# Redesigning a nanobody against an HNH endonuclease

The surface this nanobody covers, on an HNH endonuclease from Bacillota, is made mostly of loops. It runs from a polar stretch at the end of a helix, across an exposed proline and phenylalanine, to the last residues of the chain.

Target sequence: MHDIQESIKAQRKYCEEHQDPHFAPNDGRCWSCNQNIYVPGHHVWKGKSDGRESSGITVEKAGRELVTGCPHCFRSYCD

Starting nanobody: QVQLVESGGGLVQAGGSLRLSCAASGSTSSIDMMGWYRQAPGKQRDFLAVISRRGRTLYADSVKGRFTISRDNAKNTAYLQMNSLKVEDTAVYYCAAFTLGRGYRRYWGQGTQVTVSS

Co-folded model of the target and the binder:
Amino acid sequence: MHDIQESIKAQRKYCEEHQDPHFAPNDGRCWSCNQNIYVPGHHVWKGKSDGRESSGITVEKAGRELVTGCPHCFRSYCD
Amino acid sequence: QVQLVESGGGLVQAGGSLRLSCAASGSTSSIDMMGWYRQAPGKQRDFLAVISRRGRTLYADSVKGRFTISRDNAKNTAYLQMNSLKVEDTAVYYCAAFTLGRGYRRYWGQGTQVTVSS
Repeated sequence: MHDIQESIKAQRKYCEEHQDPHFAPNDGRCWSCNQNIYVPGHHVWKGKSDGRESSGITVEKAGRELVTGCPHCFRSYCD
Repeated sequence: QVQLVESGGGLVQAGGSLRLSCAASGSTSSIDMMGWYRQAPGKQRDFLAVISRRGRTLYADSVKGRFTISRDNAKNTAYLQMNSLKVEDTAVYYCAAFTLGRGYRRYWGQGTQVTVSS
């Protein structure tokens, strides 16, 4: 399931529970490709779309693991 | 493996400043981020700050504006400058290193005591 607000809440909870730094953008908007990481989008490589679809981060995934990068353009939020 | 050694802890008066250091050794080329935590007696170990290899920082709201994290990549050392210290900052301060290669992993130092007296 994709839901931006629920994924934002889930990632915040995950980071609080694990005392991990919250690397992901607070509103889910990737500051590199401008897509929201918590919904489906399109693949971007080196600033250019190649037309392929990409999956966003699901609510379930945002609650189970630390988000360290964008699923659409692969920008690391830890560099 | 990564080894971390903190230094610079001690006793300081409220309103004072202290600078902590954390030297990393071992597989230091694998370290992506370095950070600081603290733990007061009976409490959870709390995140304070993290810094990336390129100098990007994140701070906990509780220390923003008072604490500054920095790192010297050539020395594999991170620093925590703590200003305007308060009694509630009294804790054991832990250095952390973060590797992202084969999954996220966090390494800890031994901790250094910081005691802030009123």

Numbering runs sequentially along each chain and does not follow an antibody scheme. All structures and outcomes here are computed predictions, with no experimental check.

At the start, the nanobody's framework and CDR3 loop meet the target's His18 to Pro21, while its CDR1 and CDR2 loops lie against the target's Phe23, Cys78 and Asp79. Every change is made in the nanobody, and each mutant is built on the running best and compared with it.

## 1. What does Val50 to Ile do?

Result: The mutant is a much poorer predicted binder. Val50, in CDR2, rests on the target's Pro21. Isoleucine keeps that contact and reaches Phe23 too, but the nanobody's Phe47 loses its backbone hydrogen bond to the target's Gln19. The extra carbon may crowd a snug spot.

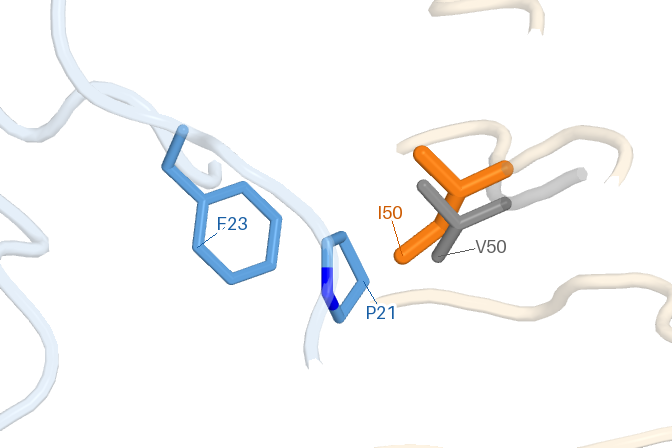
Val50 to Ile beside Pro21 and Phe23, with the old side chain gray, the new one orange and target residues blue. Throughout, dashed lines are the polar contacts of just the one model drawn; the text follows the consensus of the predictions, so the two can differ.

## 2. What about Gly55 to Val with Tyr104 to Leu?

Result: The modelled interaction gets weaker. Position 55, in CDR2, has no lasting target contact either way. In CDR3, Tyr104 touches the target's Leu66 and Asp20 and hydrogen bonds to the latter, whereas leucine keeps only Leu66. The nanobody's Phe47 again loses its bond to Gln19. Either change could be responsible.

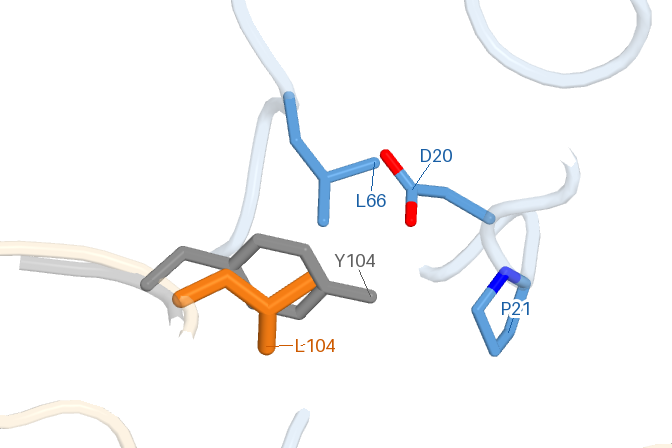
Tyr104 to Leu near the target's Asp20, Pro21 and Leu66.

## 3. How does Arg56 to Gly with Thr57 to Glu fare?

Result: This mutant is predicted to bind more weakly. Arg56, in CDR2, lies against the target's Trp31 and hydrogen bonds to the Asp79 backbone, though it sits near the like charge of Arg75. Glycine gives all this up, and position 57 makes no stable contact before or after. The lost contacts and the added negative charge are both possible causes.

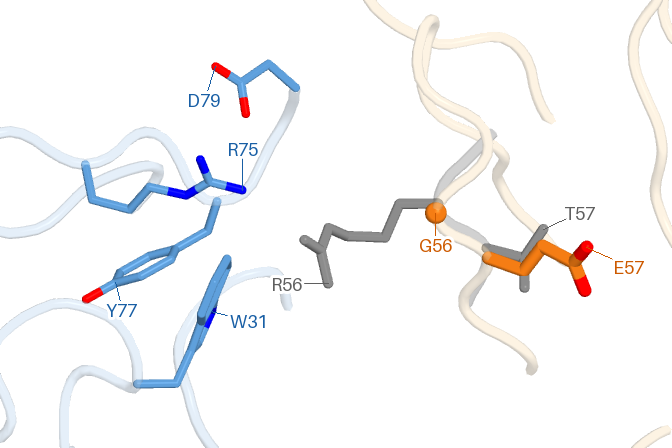
Arg56 to Gly and Thr57 to Glu, with the target's Trp31, Arg75, Tyr77 and Asp79.

## 4. What happens with Leu58 to Phe?

Result: The predicted effect is negative. Both side chains at this CDR2 position sit against the target's Phe23, so the contacts leave the drop unexplained.

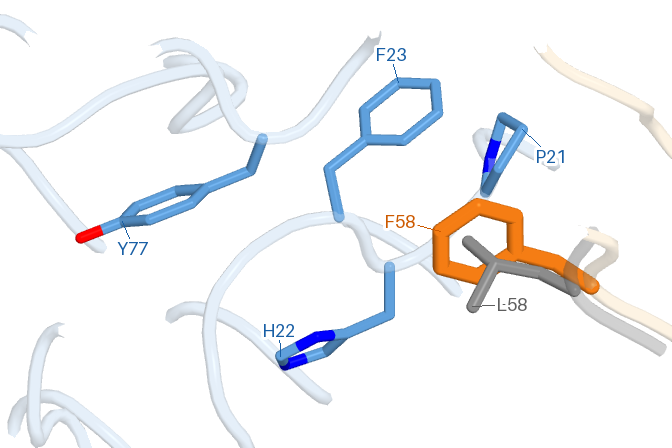
Leu58 to Phe beside the target's Pro21, His22, Phe23 and Tyr77.

## 5. What does Leu100 to Tyr do?

Result: It makes a poorer predicted binder. Leu100, in CDR3, leans on the target's Cys78, but tyrosine finds no steady partner, and the pose shifts. The nanobody's Asp32 gains a hydrogen bond to the target's Ser76, and its Met33 reaches Thr68. Its Tyr37 switches its hydrogen bond from the target's Gln19 to Asp20, and its Phe47 loses the bond to Gln19. The larger ring may not fit where leucine does.

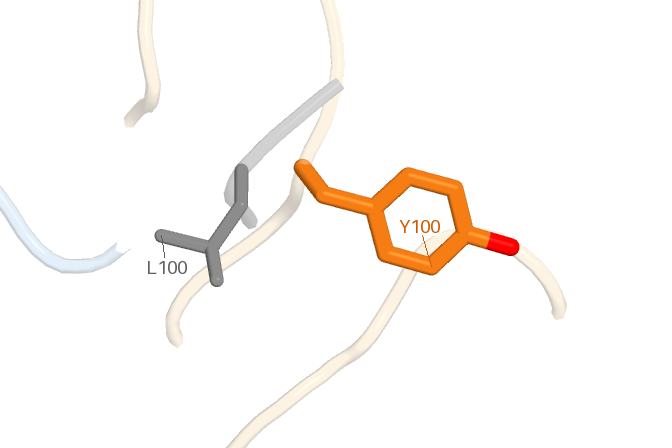
Leu100 to Tyr, with the old binder laid onto the new pose and no target residue close enough to draw.

## 6. How does Arg106 to Asn fare?

Result: The modelled interaction gets far weaker. Arg106, in CDR3, forms a salt bridge with the target's Asp20 and hydrogen bonds to the backbone of His18 and Gln19. With asparagine, which is short and neutral, no reliable pose emerges.

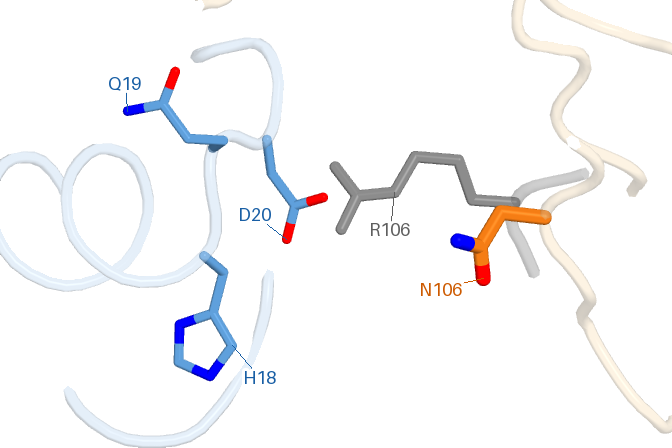
Arg106 to Asn, laid onto the earlier pose, by the target's His18, Gln19 and Asp20.

## 7. And Arg106 to Thr?

Result: This mutant is also predicted to bind much more weakly, and its placement is uncertain. Threonine, like asparagine, lacks arginine's reach and charge. Together the two mutants suggest that Arg106 anchors the nanobody at the target's Asp20.

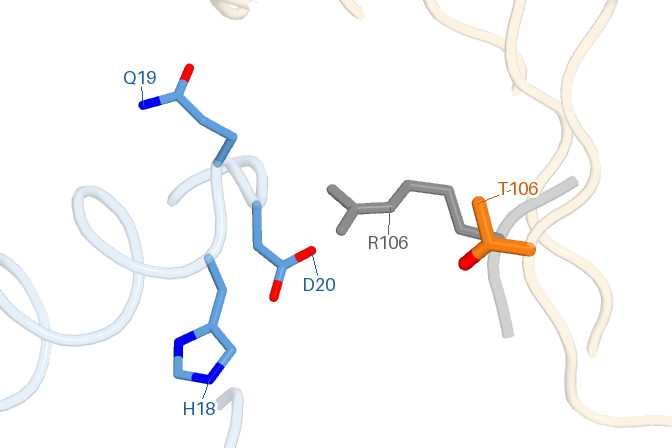
Arg106 to Thr, laid onto the earlier pose, by the target's His18, Gln19 and Asp20.

## 8. What about Arg54 to Lys with Arg56 to Leu?

Result: The predicted effect is negative. In CDR2, Lys54 keeps arginine's contact with the target's Asp79 and no longer crowds the positive Arg75. Leu56 cannot hydrogen bond to the Asp79 backbone and only grazes Trp31 and Tyr77. Easing the charge repulsion apparently does not make up for what the pair loses.

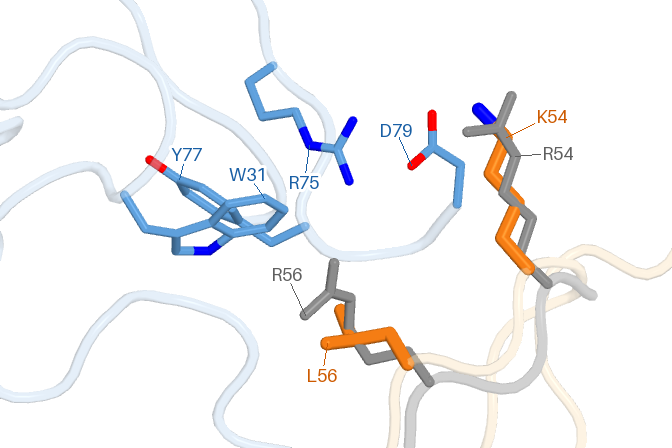
Arg54 to Lys and Arg56 to Leu, with the target's Trp31, Arg75, Tyr77 and Asp79.

## 9. What does Ser52 to Val do?

Result: Predicted binding is about the same. Ser52, in CDR2, touches the target's Asp79 and hydrogen bonds to its backbone. Valine trades that bond for packing against Cys78 as well as Asp79. The nanobody's Phe47 also settles against the target's Gln19, and its Arg56 is no longer close to Arg75. Gains and losses seem to cancel, and the change is not kept.

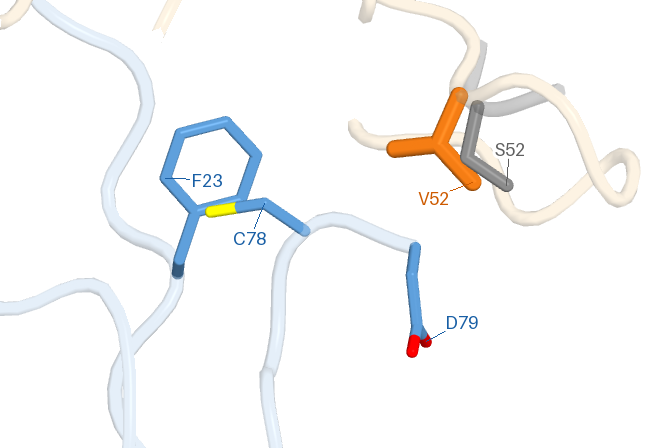
Ser52 to Val near the target's Phe23, Cys78 and Asp79.

## 10. How does Arg56 to Leu with Leu58 to Ala fare?

Result: The pair gives a far poorer predicted binder, with no dependable pose. Leucine cannot make Arg56's hydrogen bond to the target's Asp79, and alanine has little bulk to cover Phe23. Leu56 still allows a pose in mutant 8, which hints that shrinking Leu58 adds to the damage.

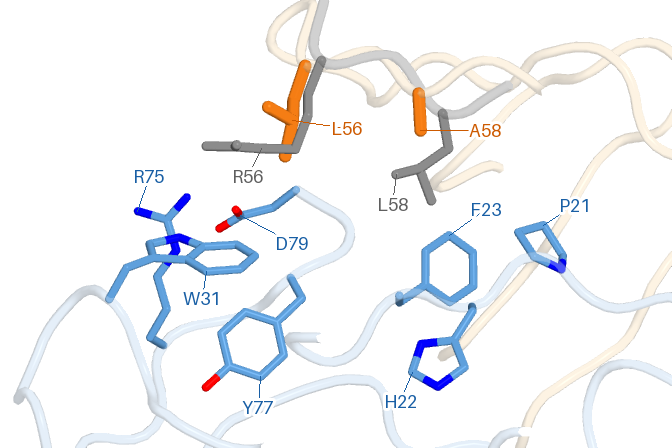
Arg56 to Leu and Leu58 to Ala, with target residues including Phe23, Trp31 and Asp79.

## 11. What about Arg56 to Pro with Leu58 to Phe?

Result: The modelled interaction gets much weaker, and the pose is again unresolved. The changes affect the same contacts with the target's Trp31, Asp79 and Phe23. Phe58 alone is already unfavorable, and proline may add strain by restricting the CDR2 backbone.

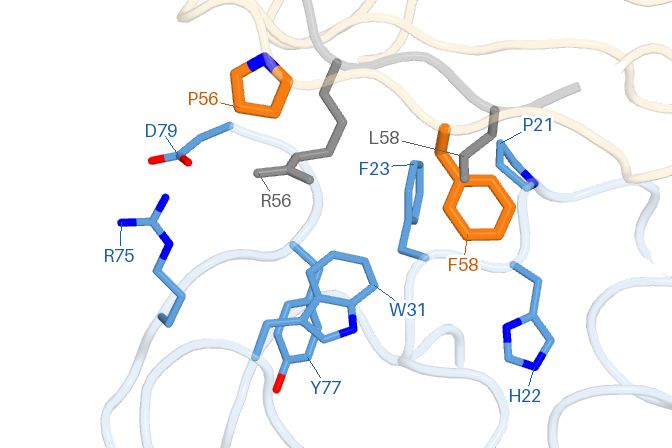
Arg56 to Pro and Leu58 to Phe, with target residues including Phe23, Trp31 and Asp79.

## 12. What happens with Asp32 to Ser and Phe98 to Leu?

Result: The mutant is predicted to bind more weakly. In CDR1, Asp32 only brushes the target's Cys78, whereas serine hydrogen bonds to its backbone. In CDR3, Phe98 rests on the target's Pro21, but leucine hardly reaches Pro21 or Phe23. The lost ring packing may outweigh the new bond.

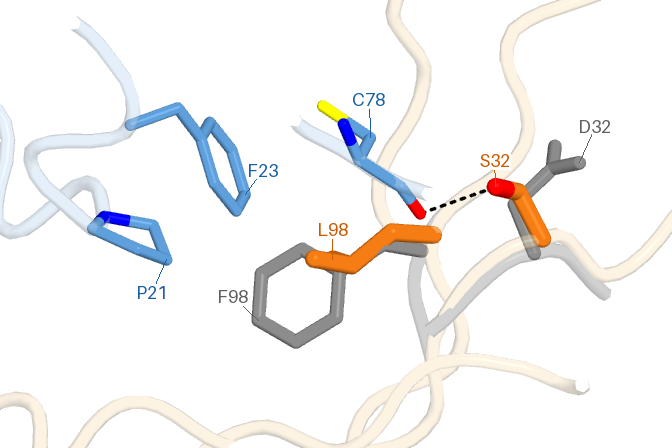
Asp32 to Ser and Phe98 to Leu, with the target's Pro21, Phe23 and Cys78.

## 13. What does Tyr104 to Asn do?

Result: This is a better predicted binder, and it becomes the running best. Asparagine gives up tyrosine's contacts with the target's Asp20 and Leu66 and makes no lasting ones itself. The pose shifts as in mutant 5: the nanobody's Asp32 bonds to Ser76, its Met33 reaches Thr68, its Tyr37 moves from Gln19 to Asp20, and its Phe47 loses the bond to Gln19.

This time Leu100 is still present, and it nestles against the target's Gly69, Phe74 and Ser76. The gain probably comes from this new seating, which would explain how a residue with no contacts can help.

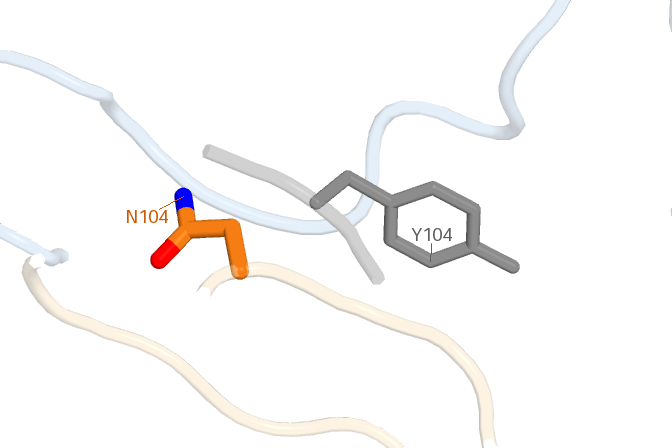
Tyr104 to Asn, with the old binder laid onto the new pose and no target residue close enough to draw.

## 14. How does Met33 to Leu with Leu100 to Glu fare?

Result: The predicted effect is strongly negative. Met33, in CDR1, spans the target's Phe23, Thr68 and Cys78, and leucine misses Phe23. Glu100 loses all of Leu100's packing, plausibly because a charge suits the patch around Phe74 poorly. The nanobody's Gln44 also leaves the target's Gln19.

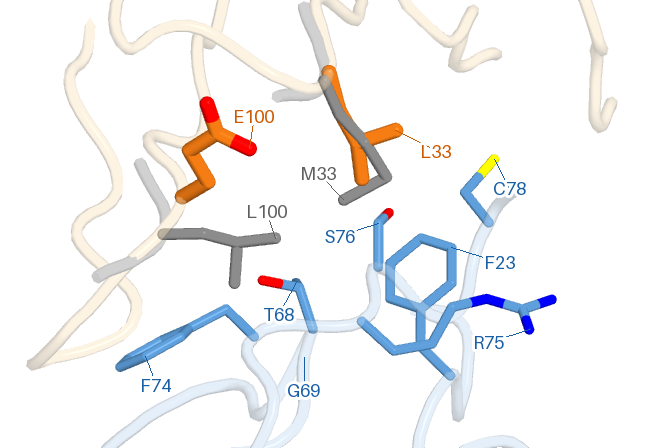
Met33 to Leu and Leu100 to Glu, with target residues including Phe23, Thr68, Phe74 and Cys78.

## 15. What about Val50 to Trp with Ser52 to Tyr?

Result: This mutant is predicted to bind far more weakly and has no convincing pose. In the running best, Val50 sits against the target's Phe23 and Ser52 against Cys78. There is probably no room for two large rings in place of these small side chains.

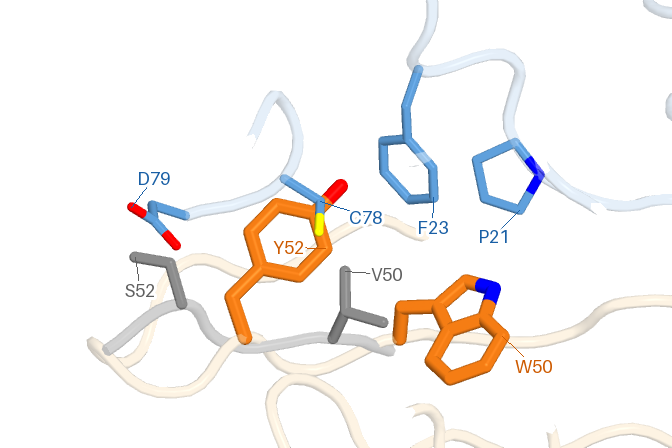
Val50 to Trp and Ser52 to Tyr, with the target's Pro21, Phe23, Cys78 and Asp79.

## 16. What happens with Asp32 to Ser and Met33 to Leu?

Result: The modelled interaction gets weaker. Ser32 just skims the target's Ser76, where aspartate makes a hydrogen bond, and Leu33 again falls short of Phe23. Either loss could matter. The drop is smaller than in mutant 14, which shares Leu33, suggesting that Glu100 carries a cost of its own there.

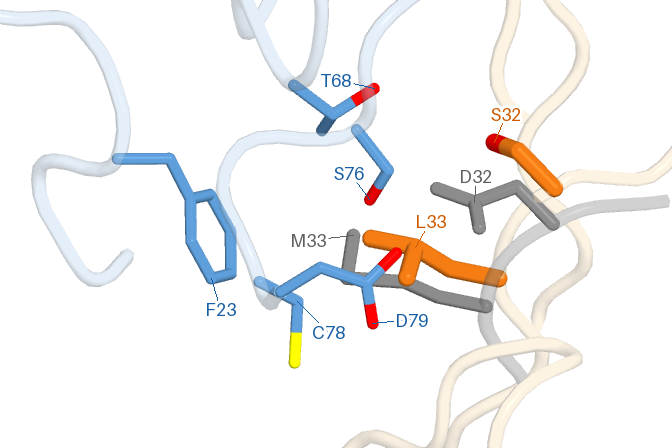
Asp32 to Ser and Met33 to Leu, with target residues including Phe23, Ser76 and Cys78.

## 17. What does Arg56 to Gly do alone?

Result: The predicted effect is roughly neutral, and the change is not kept. In the shifted pose Arg56 merely leans on the target's Asp79, so little seems lost when glycine scarcely touches Cys78 and Asp79. Because the pose differs, this does not settle which change hurts in mutant 3.

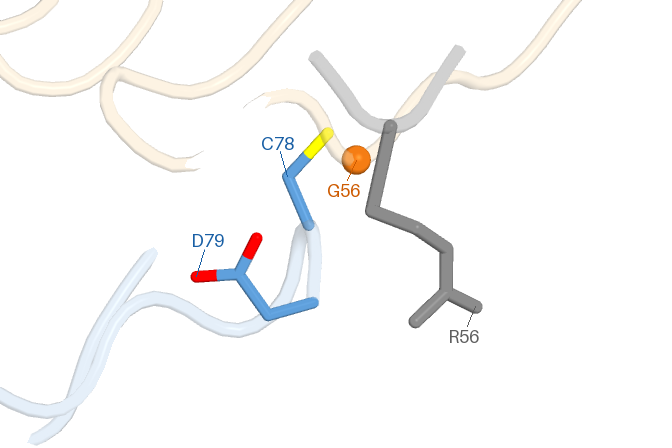
Arg56 to Gly beside the target's Cys78 and Asp79.

## 18. How does Asp32 to Tyr fare?

Result: It is a much poorer predicted binder, with no trustworthy pose. Tyrosine replaces the small side chain that hydrogen bonds to the target's Ser76, and its ring may be too bulky for the site.

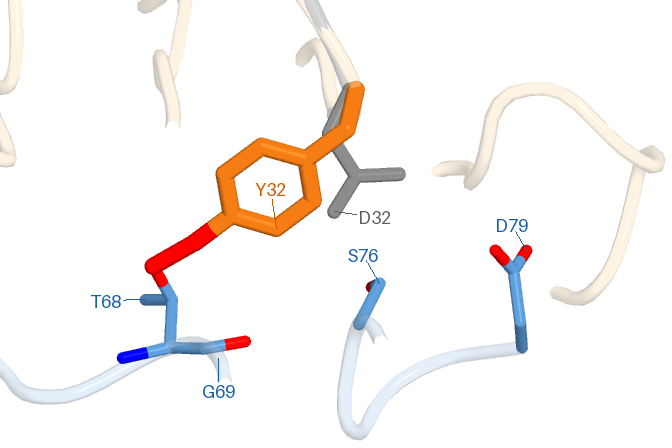
Asp32 to Tyr near the target's Thr68, Gly69, Ser76 and Asp79.

## 19. What about Gly101 to Ile with Asn104 to Gln?

Result: The mutant is predicted to bind more tightly and becomes the running best. In CDR3, Gly101 hardly touches the target's Phe74, while isoleucine lays a hydrophobic side chain against both Phe74 and Trp45. Glutamine, one carbon longer than the unengaged Asn104, hydrogen bonds to the backbone of the target's Thr68 and Gly69. Both look useful, but neither is tested alone.

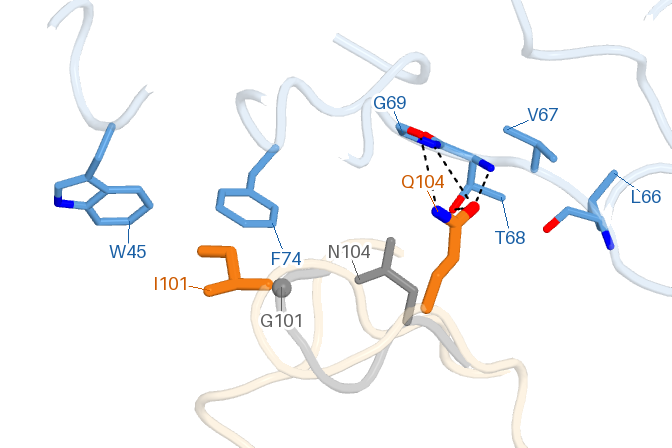
Gly101 to Ile and Asn104 to Gln, with target residues including Trp45, Thr68, Gly69 and Phe74.

## The best design

Mutant 19 is the best overall and a far better predicted binder than the start, with a confidently modelled interface. It differs from the start by Gly101 to Ile and Tyr104 to Gln, the latter by way of asparagine.

Final nanobody: QVQLVESGGGLVQAGGSLRLSCAASGSTSSIDMMGWYRQAPGKQRDFLAVISRRGRTLYADSVKGRFTISRDNAKNTAYLQMNSLKVEDTAVYYCAAFTLIRGQRRYWGQGTQVTVSS

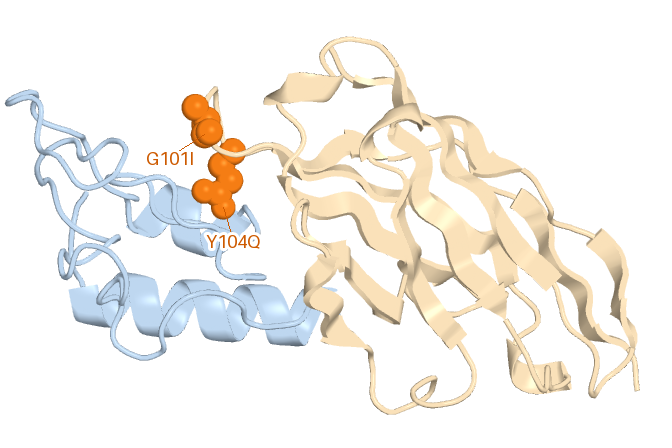
The final complex, with the target pale blue, the binder pale orange and the side chains that differ from the start as orange spheres.

## What this target wants

The predictions favor a long, positive side chain facing the target's Asp20. The nanobody's Arg106 forms that salt bridge and, in the final pose, also hydrogen bonds to the target's Tyr14. Framework residues Tyr37, Gln44, Asp46 and Phe47 add hydrogen bonds along the target's Glu17 to Asp20.

Over the target's Pro21, Phe23 and Cys78, the predictions favor keeping the nanobody's hydrophobic Met33, Val50 and Leu58, with a small residue at 52. In CDR3, they favor aliphatic Leu100 and Ile101 against the patch around the target's Phe74, and a polar amide at 104, where glutamine reaches the backbone of Thr68 and Gly69. The nanobody's Asp32 suits the target's Ser76, while Arg56 appears dispensable once the pose has shifted.

The changes to avoid, by these predictions, are short neutral residues at 106, extra bulk at 32, 50, 58 or 100, and probably a negative charge at 100.